Researcher: The target is a Bradyrhizobium protein annotated as containing the C-terminal domain of the DNA-directed RNA polymerase alpha subunit. Its sequence, possibly just one domain, is: MSELEPTPELPDKTPTREIRLPTRIKNVLFAAGLKTVGEVRETSDEALLSFPDFGKASVAHLRETLGPGKKPA

The starting binder is a 120-residue nanobody: QVQLVESGGALVQPGGSLRLSCAASGRTDGIKSMRWYRQAPGKEREWVAYIDADDGATLYEDSVKGRFTISRDDARNTVYLQMNSLKPEDTAVYYCAALARDSRGINLYWGQGTQVTVSS

Co-folded model of the target and the binder:
Amino acid sequence: MSELEPTPELPDKTPTREIRLPTRIKNVLFAAGLKTVGEVRETSDEALLSFPDFGKASVAHLRETLGPGKKPA
Amino acid sequence: QVQLVESGGALVQPGGSLRLSCAASGRTDGIKSMRWYRQAPGKEREWVAYIDADDGATLYEDSVKGRFTISRDDARNTVYLQMNSLKPEDTAVYYCAALARDSRGINLYWGQGTQVTVSS
Repeated sequence: MSELEPTPELPDKTPTREIRLPTRIKNVLFAAGLKTVGEVRETSDEALLSFPDFGKASVAHLRETLGPGKKPA
Repeated sequence: QVQLVESGGALVQPGGSLRLSCAASGRTDGIKSMRWYRQAPGKEREWVAYIDADDGATLYEDSVKGRFTISRDDARNTVYLQMNSLKPEDTAVYYCAALARDSRGINLYWGQGTQVTVSS
């Protein structure tokens, strides 16, 4: 099965498992309970930085490819 | 909105076992995952284990695989870390954390930490 390229236009309901990301990263997101693109967008940068091997560059890459994170209400 | 309280830290000998607990309270219905971190003296905090709040899928840091087990008791809103075959390098303050939805998005909540010391 082909994987979807990460873009800002992906629907929020898109499963993270269907996106072209490194398998280790997808496993970490899934275990963290972030199973859709929308949930990744709603997750704060602080929370993402707490994940294994996630640094500022990794977080920036996710925001550049999936779009900016959602702001607090 | 989510409060976490760790317990169970102690002084143990190498090769020993210890079980840590993390009780969650407050708005626990938004929890996506629970996790354990540890911070040894002079080192940065590092991830140890994760557990998914829905299906219970787990993930472990390589150095603890086969020795540590994360589990949960949904009725008590409590997550455990069973630590077997403890080594001096496991000495650290262990922190429970929850990734949870709140009114501002999905955020990380931390407990206060519990000290584990492995020494002969």

Where do they meet?

Modeller: The site combines the target's nonpolar V28, A31, A32, L34, A47, F51 and P52 with its charged K35, E39 and E42 and polar T43, S44 and S50. All three nanobody CDR loops take part, along with framework residues Y37 and W47. Numbering is sequential along each chain and follows no antibody scheme. Every structure and binding effect here is computed, not measured.

Researcher: The first step is K32N, in CDR1. What does the lysine do?

Modeller: It lies against target G33 and forms a salt bridge with E39. The variant ranks lower than the parent sequence, meaning the best design so far, so lysine stays. No reliable pose emerges, but a shorter, neutral asparagine probably cannot replace that charge pairing.

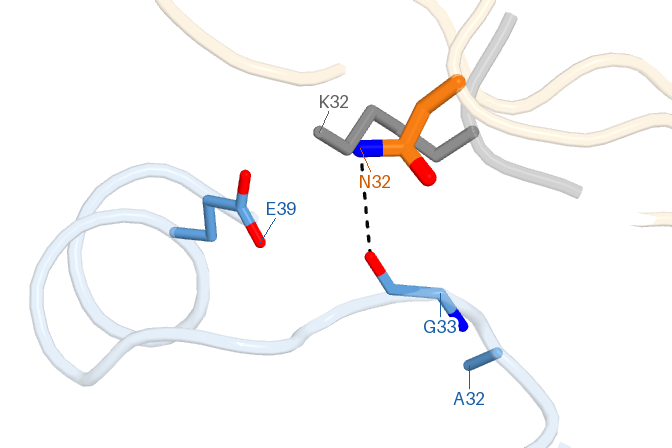
K32N, with the old side chain in gray, the new one in orange, and target A32, G33 and E39 in blue. Each close-up shows one of several predicted models, with close polar atoms joined by dashes; only those that persist from model to model count as bonds in the text.

Researcher: What about L108V in CDR3, where leucine touches target A47?

Modeller: Predicted affinity increases, and this becomes the parent sequence. Valine keeps the A47 contact, while binder Y37 loses a hydrogen bond to target S50. The smaller side chain may fit more comfortably, though the contacts do not explain the gain.

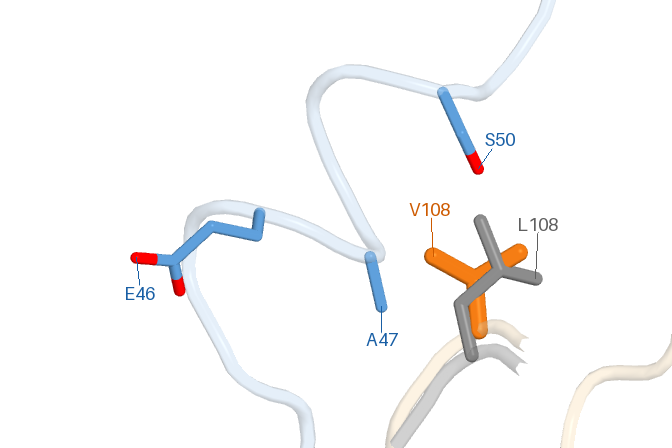
L108V beside target E46, A47 and S50.

Researcher: And I106V, in the same loop?

Modeller: I106 nestles among target L34, E39, E42 and T43, and its backbone hydrogen-bonds to the backbones of E42 and S44. Valine scores far below the parent sequence. The complex cannot be placed with confidence. Since valine is only one carbon smaller, the site may demand a closely matched shape.

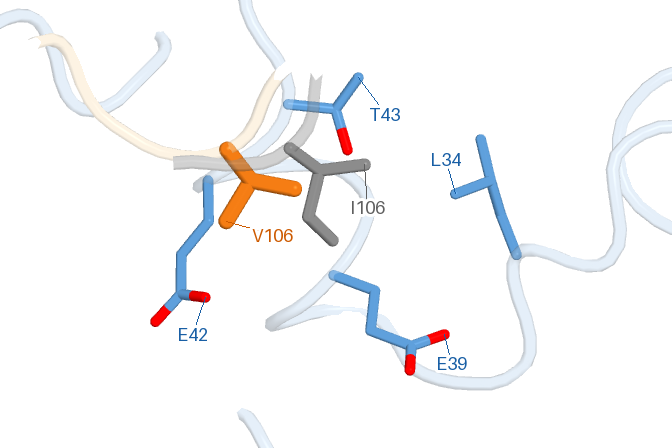
I106V among target L34, E39, E42 and T43.

Researcher: Its neighbour N107 hydrogen-bonds to target S44. How does N107F fare?

Modeller: It is predicted to diminish binding. The new contacts are uncertain, but phenylalanine's side chain cannot make that hydrogen bond, which is a plausible cost.

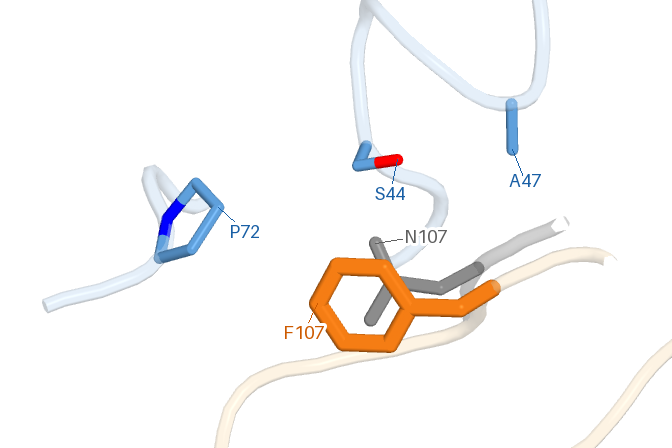
N107F with target S44, A47 and P72.

Researcher: What if I106Y puts a ring where isoleucine meets target L34, E39, E42 and T43?

Modeller: That is predicted to be severely damaging. There is no dependable structure to inspect, but a large, flat ring probably fits poorly in space that suits a compact, branched side chain.

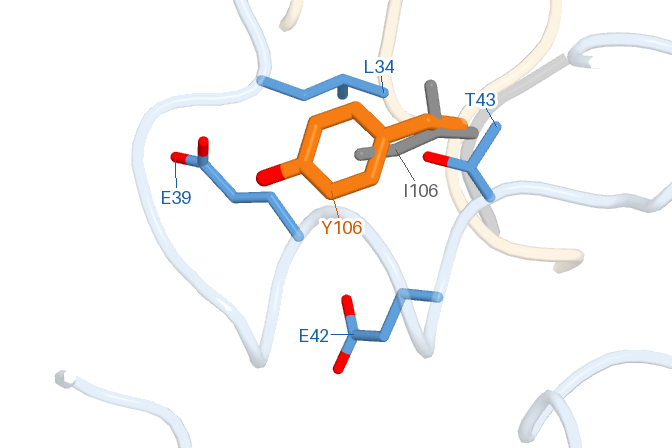
I106Y near target L34, E39, E42 and T43.

Researcher: In CDR1, S33 touches target A32 and hydrogen-bonds to its backbone. What does S33R do?

Modeller: Predicted affinity decreases sharply, and the pose is unresolved. Serine sits close to the target backbone, so there may be too little room for arginine, even with acidic target E39 nearby.

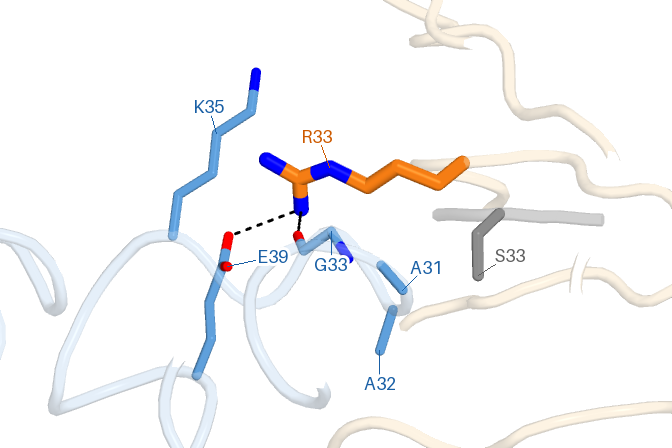
S33R with target A31, A32, G33, K35 and E39.

Researcher: I106L changes the branching of the side chain that rests on target L34, E39, E42 and T43. What happens?

Modeller: It ranks lower, though the drop is smaller than with valine or tyrosine. Its contacts cannot be assigned reliably. Leucine matches isoleucine in size and nonpolar character, which suggests that shape itself matters.

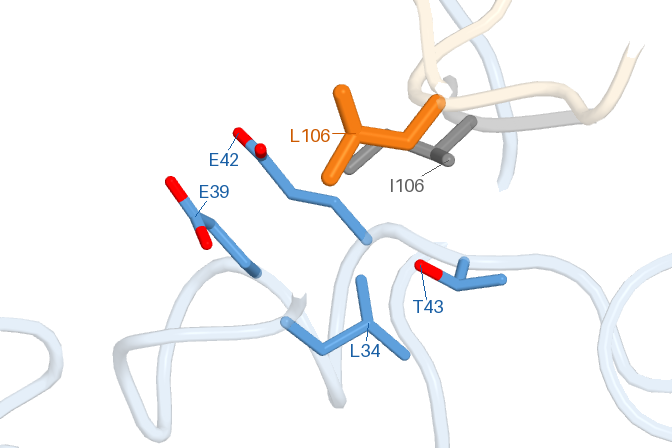
I106L among target L34, E39, E42 and T43.

Researcher: In CDR2, D52 forms a salt bridge with target K35. How about D52W?

Modeller: It scores below the parent sequence. Tryptophan trades the bridge for contacts with target A31, A32 and G33, and binder Y50 loses its contact with A32. The bulky ring may disturb neighbouring packing.

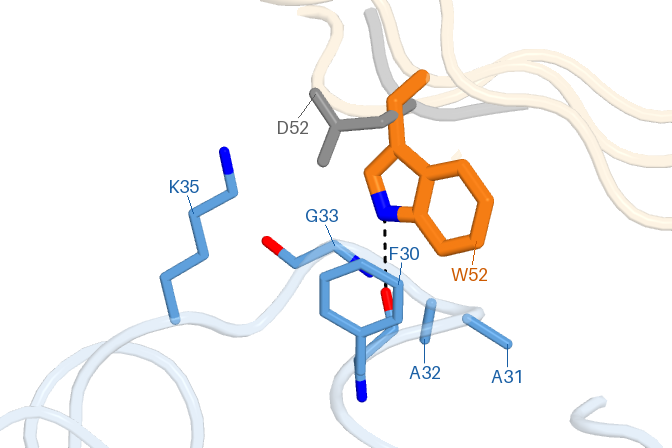
D52W beside target F30, A31, A32, G33 and K35.

Researcher: And D52S, replacing that same partner of target K35?

Modeller: This replacement is predicted to boost binding and joins L108V in the parent sequence. Serine only grazes target F30, A31, G33 and K35. However, binder D54 now pairs with target K35, and binder Y50 gains a hydrogen bond to the backbone of target S50. A small residue may let its neighbours settle more favorably.

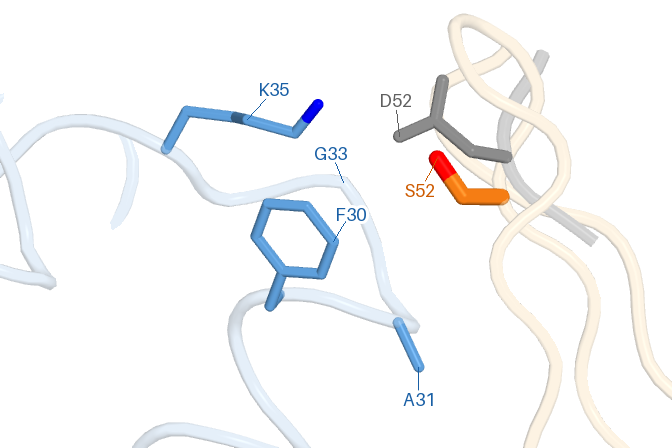
D52S beside target F30, A31, G33 and K35.

Researcher: With D54 of CDR2 now making that salt bridge, what follows from D54Q?

Modeller: Predicted affinity decreases. Glutamine touches target K35 and hydrogen-bonds to it. The charge pairing is gone, but that need not be the cause, as the longer side chain may be harder to accommodate.

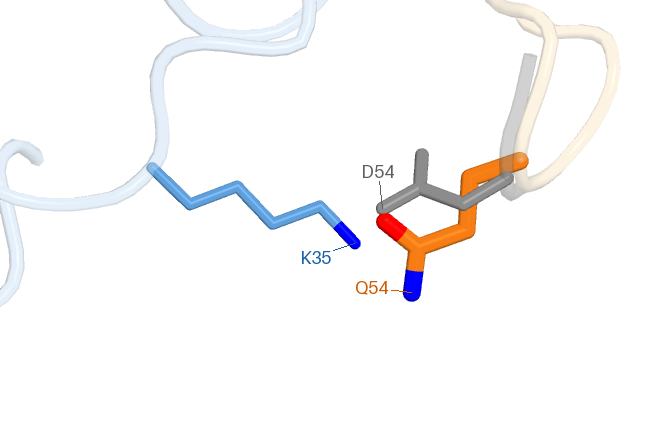
D54Q next to target K35.

Researcher: How does I106Q do in isoleucine's place against target L34, E39, E42 and T43?

Modeller: It ranks far lower and yields no trustworthy pose. A polar amide is probably a poor match for target L34 and the carbon portions of the surrounding side chains.

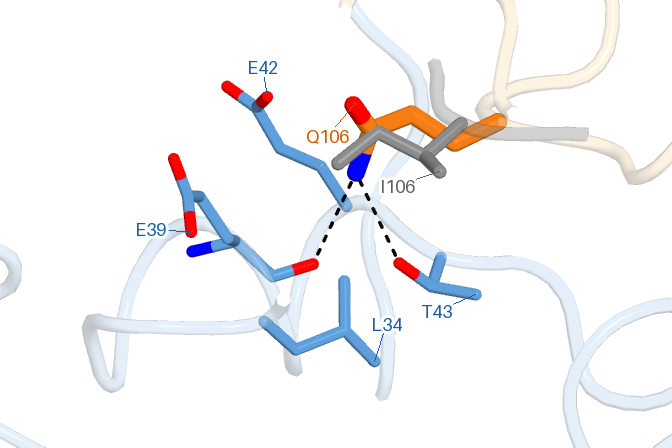
I106Q with target L34, E39, E42 and T43.

Researcher: Binder R35, in CDR1, hydrogen-bonds to target S50 and leans on F51. What about R35K?

Modeller: It is predicted to be tolerated, ranking about level, and the parent sequence keeps arginine. Lysine retains the bond to target S50 without the F51 contact, suggesting that this packing adds little.

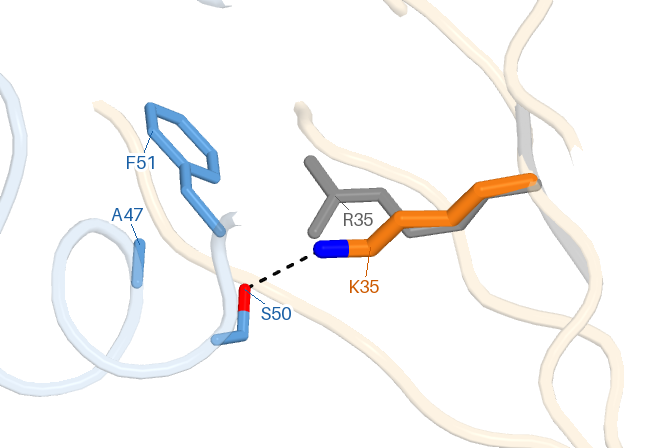
Binder R35K near target A47, S50 and F51.

Researcher: What does N107V do at the CDR3 position that hydrogen-bonds to target S44?

Modeller: The variant scores below the parent sequence. Valine merely brushes target S44 and A47, and the hydrogen bond disappears. Together with the phenylalanine result, this points to a preference for a polar partner for S44.

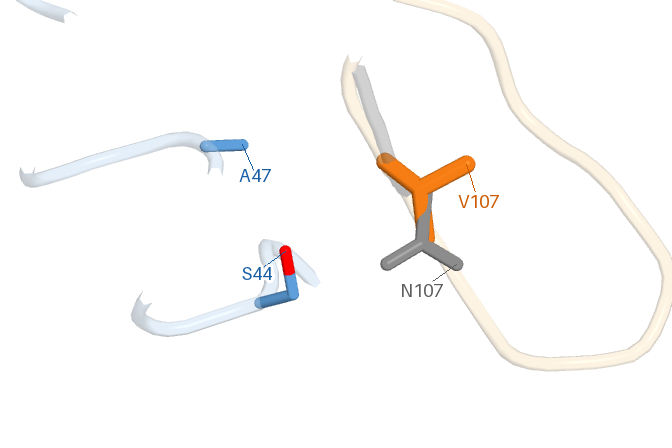
N107V beside target S44 and A47.

Researcher: And D55E, in CDR2?

Modeller: In the current parent sequence, D55 touches target F30 and forms a salt bridge with K35. The replacement is predicted to be advantageous and is carried forward. Glutamate keeps the F30 contact but loses the bridge. Its extra carbon may sit better against the ring, although the contacts alone do not account for the gain.

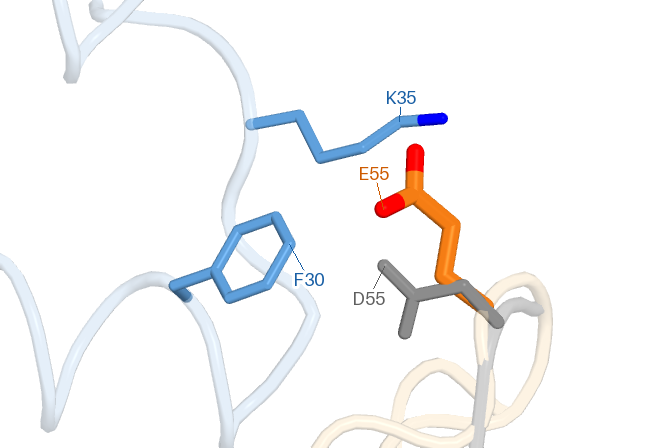
D55E with target F30 and K35.

Researcher: Binder D54 lies against target K35 and pairs with its charge. How does D54S compare?

Modeller: Predicted affinity is essentially unchanged, so aspartate stays. Serine hardly reaches target K35, and binder Y50 loses its packing against target F51. The salt bridge therefore seems dispensable, and glutamine's earlier penalty more likely reflects fit.

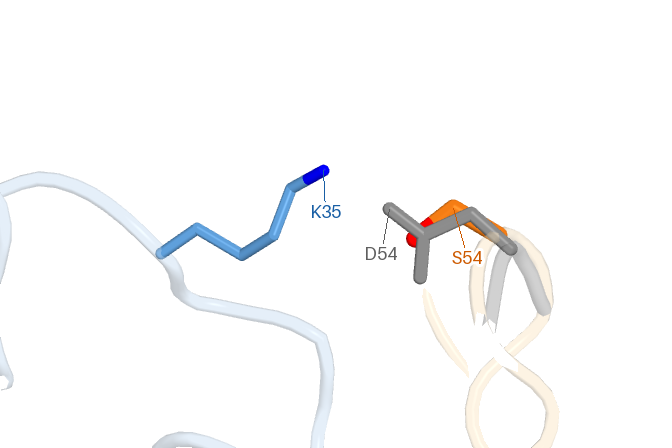
D54S next to target K35.

Researcher: What about I106A, shortening the side chain that meets target L34, E39, E42 and T43?

Modeller: It is predicted to diminish binding greatly. No clear arrangement emerges, but a lone methyl group presumably leaves most of isoleucine's space unfilled.

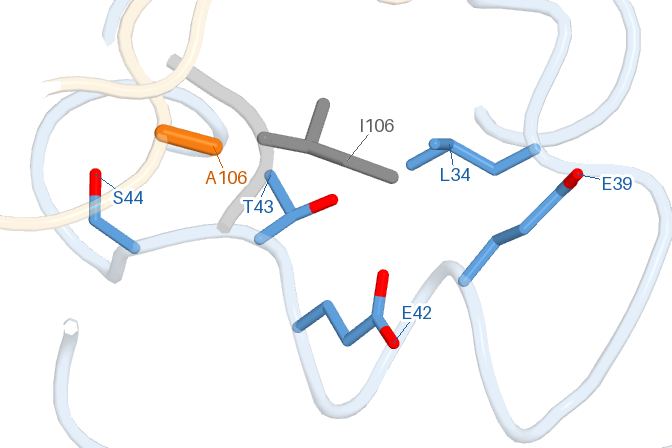
I106A among target L34, E39, E42, T43 and S44.

Researcher: The parent sequence now carries D52S+D55E+L108V, and I106 has the same contacts. How does I106Y fare on this background?

Modeller: It ranks lower, by less than before. This time there is a pose: tyrosine keeps the backbone bonds to target E42 and S44 and touches E39, E42 and T43, but loses L34. That nonpolar contact may be part of isoleucine's advantage.

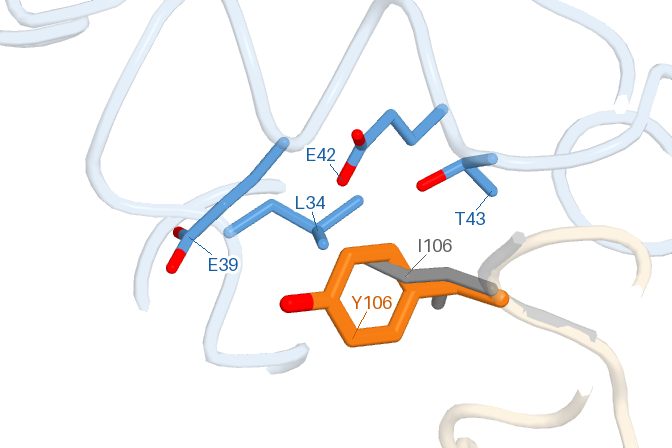
I106Y with target L34, E39, E42 and T43.

Researcher: In CDR2, A57 rests against target F30. What does A57D do?

Modeller: It scores about the same, and alanine is retained. Aspartate keeps the F30 contact and adds a salt bridge to target K35, while binder E55 loses its own contact with F30. The gain and loss may cancel.

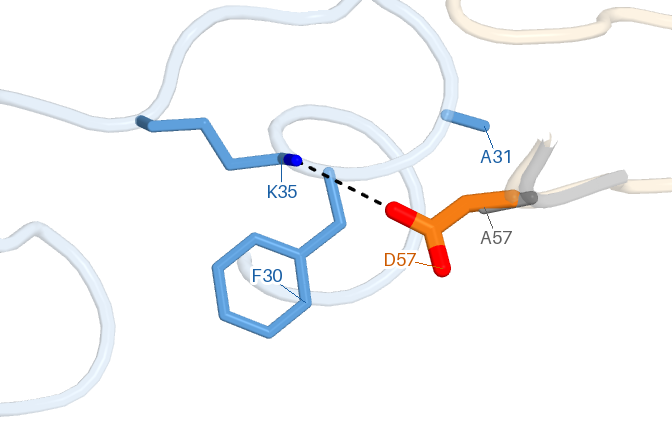
A57D near target F30, A31 and K35.

Researcher: Which design ranks highest overall?

Modeller: D52S+D55E+L108V, which scores far above the start, with moderate confidence in its predicted interface. Its sequence is: QVQLVESGGALVQPGGSLRLSCAASGRTDGIKSMRWYRQAPGKEREWVAYISADEGATLYEDSVKGRFTISRDDARNTVYLQMNSLKPEDTAVYYCAALARDSRGINVYWGQGTQVTVSS

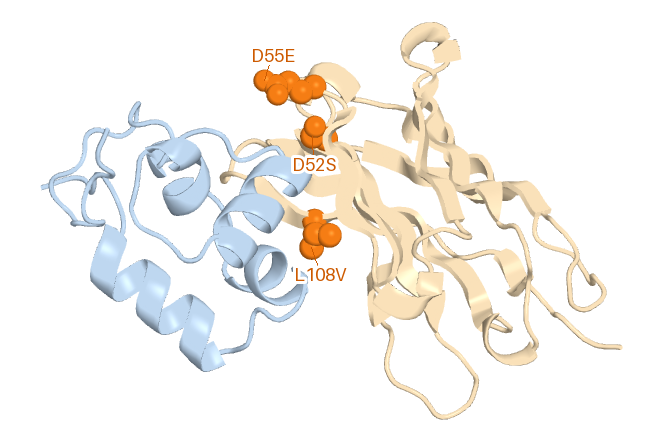
The whole final complex, with the target in pale blue, the binder in pale orange and the side chains of D52S+D55E+L108V as orange spheres.

Researcher: What does this target want from a binder?

Modeller: In CDR3, the predictions favor isoleucine at 106, fitted against target L34, E39, E42 and T43. The smaller, polar, aromatic and differently branched alternatives all rank lower. Beside it, they favor a hydrogen-bonding asparagine at 107 for target S44 and a compact valine at 108 against target E46 and A47.

In CDR1, they favor lysine at 32 for target E39 and a small serine at 33 against target A32, while either arginine or lysine at 35 serves target S50. In CDR2, they prefer serine at 52, whose backbone bonds to that of target A31 in the final model, aspartate or serine at 54, and glutamate at 55 against target F30. Binder W47, Y50, L59 and L99 cover nonpolar target surface and R101 pairs with target E42, but no step tests them.

The predictions argue against bulk at binder positions 33 and 52, glutamine at 54 and nonpolar side chains at 107. They also give little reason to chase salt bridges with target K35, since making or losing one does not track the ranking.